Student: What is the target, and where does the binder sit on it?

Tutor: It is a manganese transport regulator from Methanothermobacter. The site is a mostly helical surface, with aromatic and aliphatic side chains bordered by glutamates. Every structure here, and every gain, loss or lack of change, is computed rather than measured.

Student: The target sequence is MELTRSMENYLETLYRLSSHGIVKTSDLSSRMNVRPSSVTQMLKRLHEMGLVIYHPYLGAELTDEGREIAEMVLRRHMILECFFHNVLGMDLDSSYEEASRMKHELFRETELALMRYLRNPARCPHGIPIP

The starting minibinder is SRKLRRFLRAFPRREQRALLEAARHATPPERGFFDWLVERAARVRSRRSLRALKLLAAPFVRAVGEQNGIPFPFSR

Modelled complex:
């Protein structure tokens, strides 16, 4: 089963917005700048795939499998942020946005090599722990 | 230089020129990254991994080039 870039973005956003609970549909819609109806359709699809638990009229929360994927996507995003910001000198916003586009193209071999190159950073450039 | 030539062959000529020009103007950290790309590309075992490494070339050229007037020939 291959995940789309959009699915990966949703799982990452759920992880970023979740501390321990349900992430509201409205919060996802606002954060991702997409229509609430699109959010609902994607959450239902992710639910059918076993990656989220969808709660009608409220939102969703990650399953263990969904969280594992979300952590991988977020890790790749943050590793790339470190590269763009700390090595190439790009500002924080540009680093975030470029990393957001490129994270879907990383695979495990390249992710690990880049992580070693960067000397295994513990935190992204915003100071948030890398999962 | 043999690894460098092999790395560059993966790109169209306009991109090759931009990469070399960017490497010439790069700060030590940026140049270290370029050298790492060249070395790593020689050692990857899969086309997927090579493609991922090649994708890092564009942001390298963009970052260096904006400060040094280097044309950005890469597609999106």
């Amino acid at each position: 089963m291959e995940l789309t870039r959009s699915m990966e973005n949703y799982l990452e956003t759920l992880y970023r917005l979740s501390s321990h609970g349900i992430v509201k549909t409205s919060d996802l819609s606002s954060r991702m700048n997409v229509r609430p109806s699109s959010v609902t359709q994607m959450l239902k699809r992710l639910h059918e795939m076993g990656l989220v638990i969808y709660h009608p009229y409220l939102g969703a929360e990650l399953t263990d499998e969904g969280r594992e994927i979300a952590e991988m996507v977020l890790r790749r995003h943050m590793i790339l942020e470190c590269f763009f910001h700390n090595v190439l000198g790009m500002d924080l916003d540009s680093s975030y946005e470029e990393a957001s586009r490129m994270k879907h193209e990383l695979f495990r071999e390249t992710e690990l090599a880049l992580m070693r190159y960067l000397r295994n950073p513990a935190r992204c450039p915003h100071g948030i722990p890398i999962p | 230089s043999r690894k460098l030539r092999r790395f560059l062959r993966a790109f169209p000529r306009r991109e090759q020129r931009a990469l070399l020009e960017a490497a010439r103007h790069a700060t030590p950290p940026e140049r270290g990254f370029f050298d790492w790309l060249v070395e790593r590309a020689a050692r990857v075992r899969s086309r997927r991994s090579l493609r991922a490494l090649k994708l890092l070339a564009a942001p390298f050229v963009r970052a260096v080039g904006e400060q040094n007037g280097i044309p950005f020939p890469f597609s999106r």

How do they meet?

Tutor: On binder helix 3, Phe33 rests against the target's Phe83 and Tyr117, and Trp36 against Ala113, Leu114 and Tyr117. On helix 4, Leu56 and Pro59 cover the target's Phe83, Phe84 and Met102, while Arg62 pairs with Glu98. The binder has 76 residues, and every target residue we discuss has a higher number.

Student: What does glutamine in place of Glu30 do?

Tutor: It is predicted to boost binding greatly, and this variant becomes the template, the design that further mutations build on. Glu30, on helix 3, only grazes the target's Val87 and Leu88. Glutamine lies against Leu88 and hydrogen-bonds to its backbone, plausibly because an amide can donate a bond where a carboxylate cannot. Binder Phe60 and Gln67 also gain contacts with Leu88.

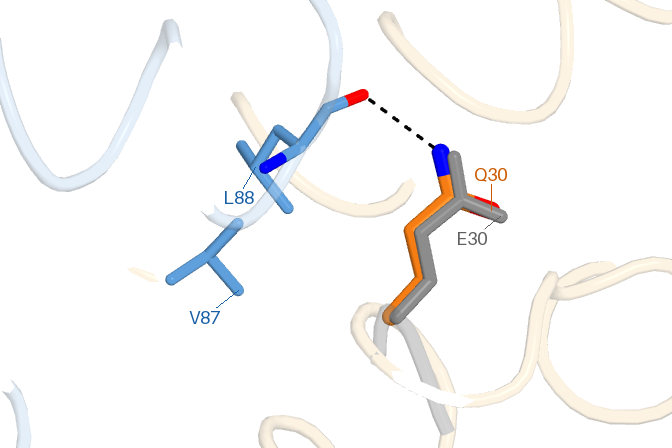
Glutamine (orange) in place of Glu30 (gray), with target Val87 and Leu88 in blue. Throughout, dashed lines are the polar contacts of just the one model drawn; the description keeps to bonds found in a majority of the models.

Student: And isoleucine in place of Phe33, with aspartate in place of Arg48?

Tutor: That pair is expected to hurt badly. Isoleucine keeps the hydrophobic neighbors but loses the backbone hydrogen bond to target Tyr117, and binder Ala63 and Gln67 let go of Leu88. Asp48 still touches Phe107, though it adds negative charge near an acidic region. Either mutation could be responsible.

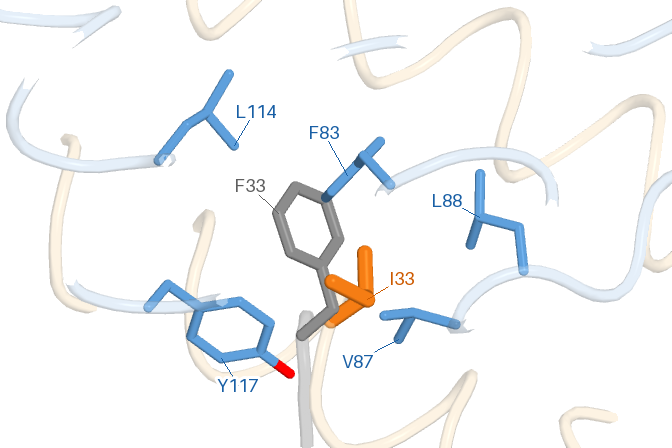
Isoleucine in place of Phe33, with target Phe83, Val87, Leu88, Leu114 and Tyr117.

Student: What about histidine in place of Phe33, alone?

Tutor: It is predicted to destabilize the complex severely. Histidine still meets Phe83, Val87 and Tyr117, but the hydrogen bond again disappears. This oily patch probably prefers phenylalanine's larger, nonpolar ring.

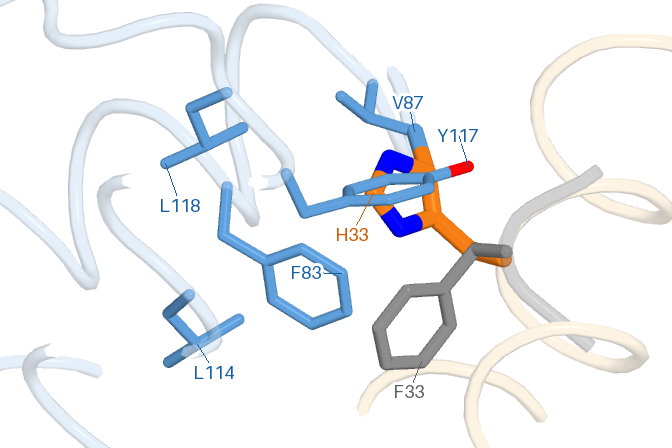
Histidine in place of Phe33, with target Phe83, Val87, Leu114, Tyr117 and Leu118.

Student: How do alanine in place of Gly32 and isoleucine in place of Ala52 fare?

Tutor: Together they are expected to hurt. Position 32 still only skims Tyr117. On helix 4, Ile52 keeps alanine's contact with Thr110 and adds Glu105 and Phe107, so the contacts don't explain the loss.

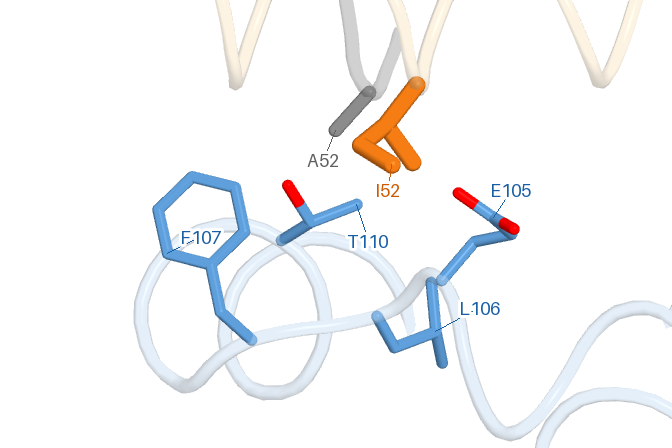
Isoleucine in place of Ala52, with target Glu105, Leu106, Phe107 and Thr110.

Student: And phenylalanine in place of Trp36, with leucine in place of Val38?

Tutor: This variant is predicted to diminish binding. The smaller ring holds Ala113 and Tyr117 but no longer reaches Leu114. That seems the likelier cause, since position 38 has no lasting target contact, though an effect within the binder remains possible.

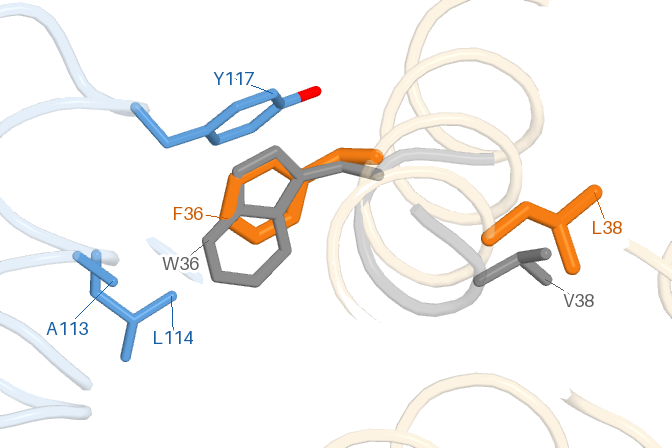
Phenylalanine in place of Trp36 and leucine in place of Val38, with target Ala113, Leu114 and Tyr117.

Student: What follows from methionine in place of Gln30 and valine in place of Gly32?

Tutor: They are expected to hurt greatly. The binder cannot be placed reliably, so its new contacts are unknown. Methionine lacks the amide that bonds to Leu88, and valine may crowd helix 3, but both explanations are conjecture.

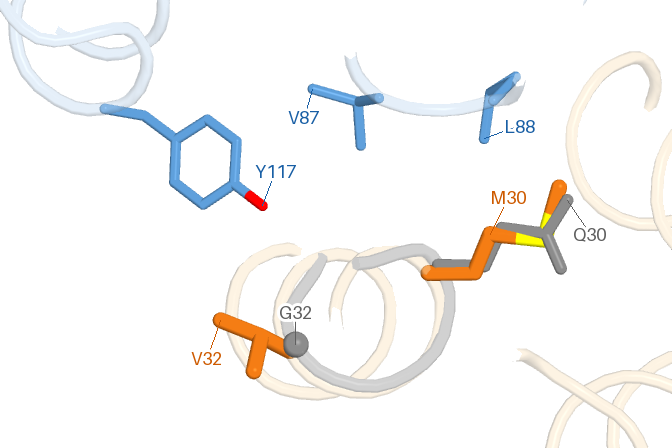
Methionine in place of Gln30 and valine in place of Gly32, with target Val87, Leu88 and Tyr117.

Student: How about leucine in place of Gly32 and glutamate in place of Pro59?

Tutor: Binding is predicted to diminish sharply. Leu32 hardly reaches Tyr117, much like glycine. Glu59 keeps proline's contact with Phe84 but loses Met102 and sits near the target's Glu98, so charge repulsion probably contributes.

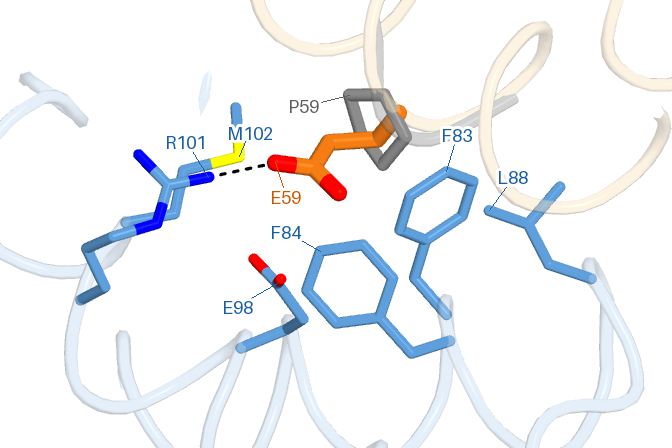
Glutamate in place of Pro59, with target Phe83, Phe84, Leu88, Glu98, Arg101 and Met102.

Student: What does isoleucine in place of Pro29 do?

Tutor: It is expected to make little difference, so the template stays. On helix 3, proline brushes Val87 and Tyr117, whereas isoleucine settles against Val87. That closer fit apparently isn't enough here.

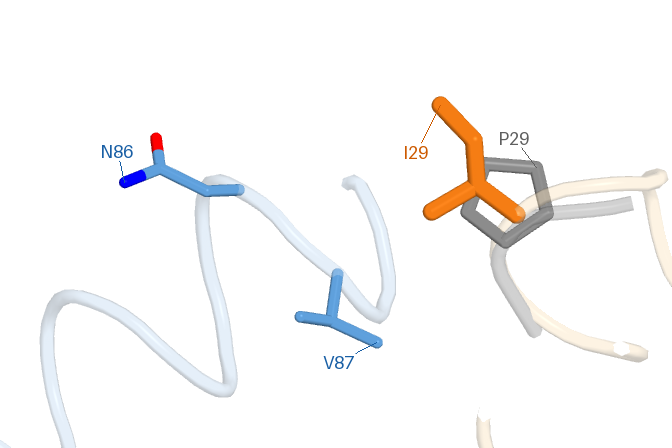
Isoleucine in place of Pro29, with target Asn86 and Val87.

Student: And tyrosine in place of Pro29?

Tutor: That mutation is predicted to destabilize the complex greatly. Tyrosine only grazes Val87 and loses the faint touch on Tyr117. Since isoleucine is tolerated, the bulky ring may fit poorly, although the contacts reveal no clear cause.

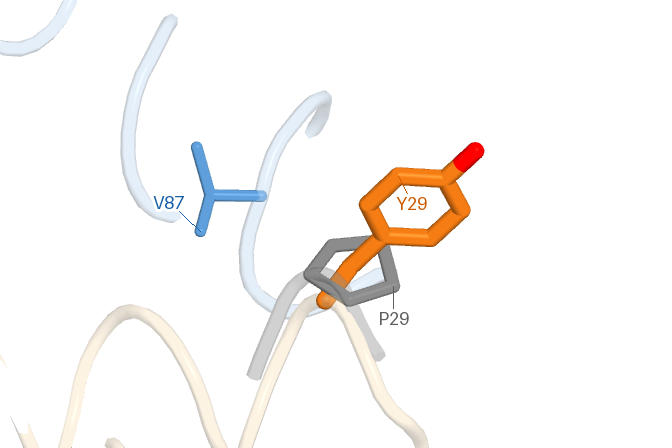
Tyrosine in place of Pro29, with target Val87.

Student: What of isoleucine in place of Gly32, with tyrosine in place of Arg62?

Tutor: The combination is expected to hurt a great deal. Position 32 remains marginal to Tyr117. Arg62, despite lying near the target's Arg101, forms a salt bridge with Glu98, while tyrosine finds no stable partner. Losing that bridge is a plausible cause, though Ile32 may share the blame.

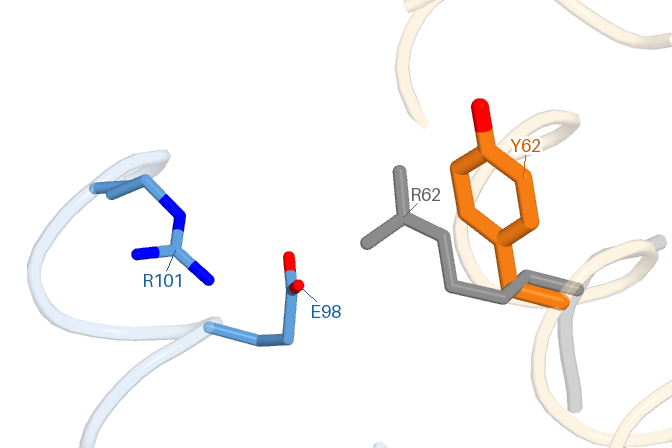
Tyrosine in place of Arg62, with target Glu98 and Arg101.

Student: And serine in place of Ala52, with alanine in place of Pro59?

Tutor: These are predicted to stabilize the complex, and both enter the template. Serine stays against Thr110 and adds a hydrogen bond to the backbone of Phe107. Ala59 keeps Phe84 and loses Met102, while binder Ala63 gains Met90. The small hydroxyl may suit the target's loop, and removing proline may steady helix 4, but their shares can't be separated.

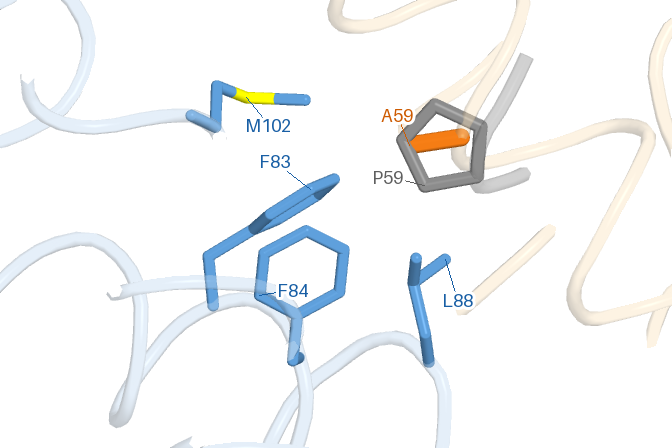
Alanine in place of Pro59, with target Phe83, Phe84, Leu88 and Met102.

Student: What happens with isoleucine in place of Trp36 and methionine in place of Ala63?

Tutor: They are predicted to diminish binding drastically, and no trustworthy arrangement emerges. Isoleucine probably cannot span Ala113, Leu114 and Tyr117 as tryptophan does, and methionine may overfill alanine's space beside Leu88 and Met90.

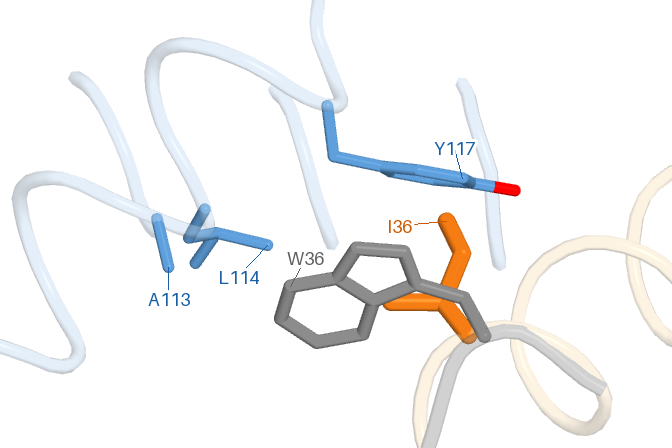
Isoleucine in place of Trp36, overlaid on the template's pose, with target Ala113, Leu114 and Tyr117.

Student: Suppose isoleucine in place of Pro29 comes with glutamate in place of Gly32?

Tutor: That is expected to help, and the variant becomes the template. Ile29 again rests on Val87, while Glu32, like glycine, scarcely meets Tyr117. Isoleucine alone is neutral in the earlier template, which hints at a role for glutamate, perhaps in favoring the helix. The template has changed too, though, so the credit is uncertain.

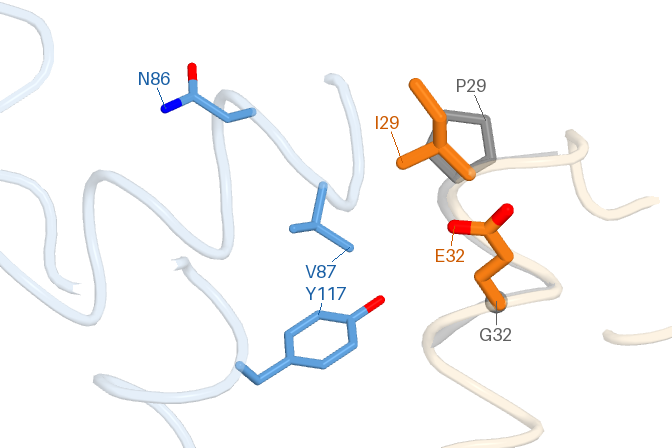
Isoleucine in place of Pro29 and glutamate in place of Gly32, with target Asn86, Val87 and Tyr117.

Student: How about glutamine in place of Arg40 and arginine in place of Ser75?

Tutor: Predicted binding is about the same, and neither is kept. Arg40, on helix 3, forms a salt bridge with Glu109 and leans on Ala113, whereas glutamine merely brushes Ala113. Position 75, in a loop, has no regular target contact either way.

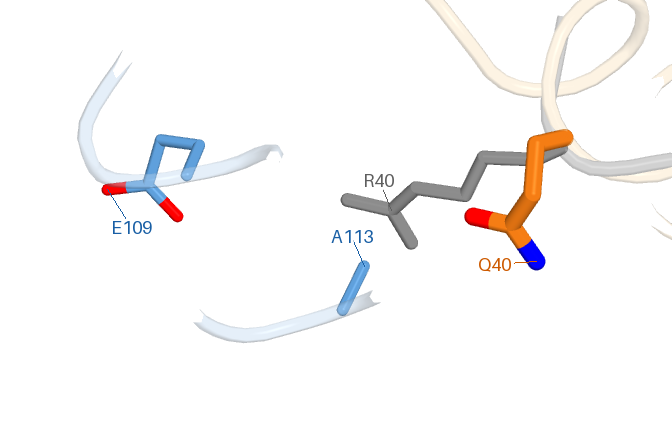
Glutamine in place of Arg40, with target Glu109 and Ala113.

Student: And glutamate in place of Arg14, with alanine in place of Leu55?

Tutor: They are expected neither to help nor to hurt, so the template stands. Position 14, on helix 2, stays out of the interface. Position 55 trades Glu105 for Met102, and new contacts nearby on helix 4 may offset binder Phe60 leaving Leu88.

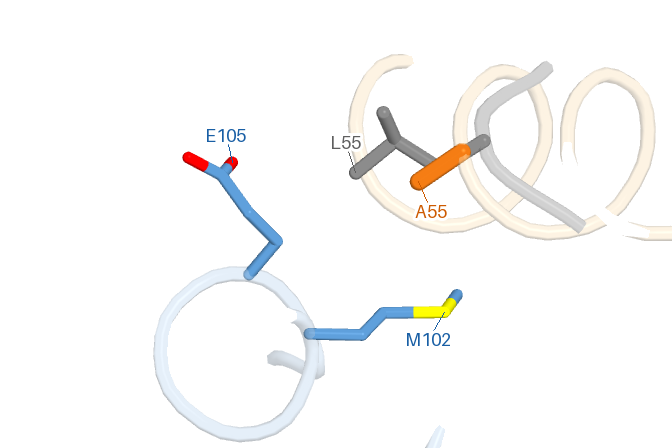
Alanine in place of Leu55, with target Met102 and Glu105.

Student: What about glutamine in place of Arg40 with leucine in place of Phe72?

Tutor: The complex is predicted to be about as stable, and the template is unchanged. Neither residue at loop position 72 holds onto the target. Gln40 again gives up the Glu109 salt bridge, suggesting that it is dispensable.

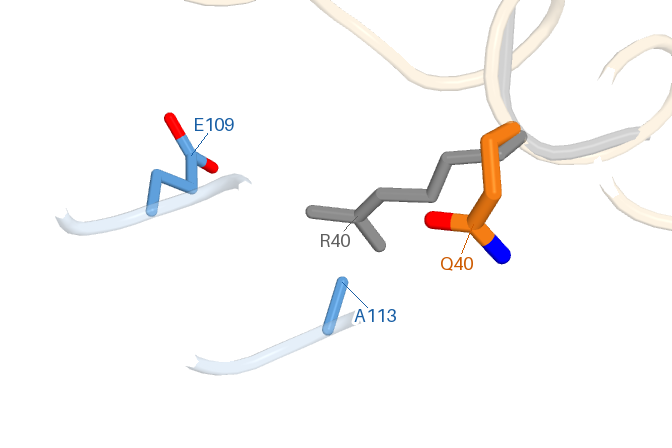
Glutamine in place of Arg40, with target Glu109 and Ala113.

Student: Which design comes out best overall?

Tutor: The one carrying Ile29, Gln30, Glu32, Ser52 and Ala59. Together they are predicted to boost binding greatly over the start, with a confidently modelled interface. Its sequence is SRKLRRFLRAFPRREQRALLEAARHATPIQREFFDWLVERAARVRSRRSLRSLKLLAAAFVRAVGEQNGIPFPFSR

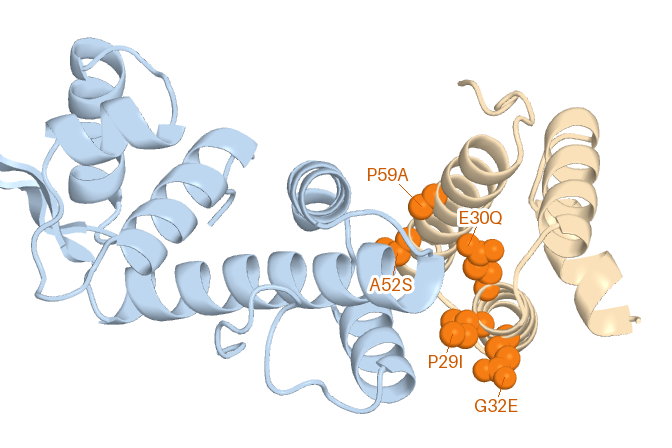
The final complex, with the target pale blue, the binder pale orange and side chains that differ from the start as orange spheres.

Student: So what does this target want from a binder?

Tutor: On helix 3, the predictions favor an amide at position 30 to bond with the target's Leu88 backbone, phenylalanine at 33 against Phe83, Val87 and Tyr117, and probably tryptophan at 36 to reach Leu114. On helix 4, the favored design has a small hydrogen-bonding residue at 52, leucine at 56 against Phe83 and Met102, alanines at 59 and 63, and arginine at 62 opposite Glu98. Evidence there comes from paired mutations, and Leu56 is never varied.

Binder positions 40 and 55 look tolerant. The predictions disfavor histidine at 33 and tyrosine at 29 and, less certainly, a smaller residue at 36, a hydrophobic one at 32 or an acid beside the target's Glu98.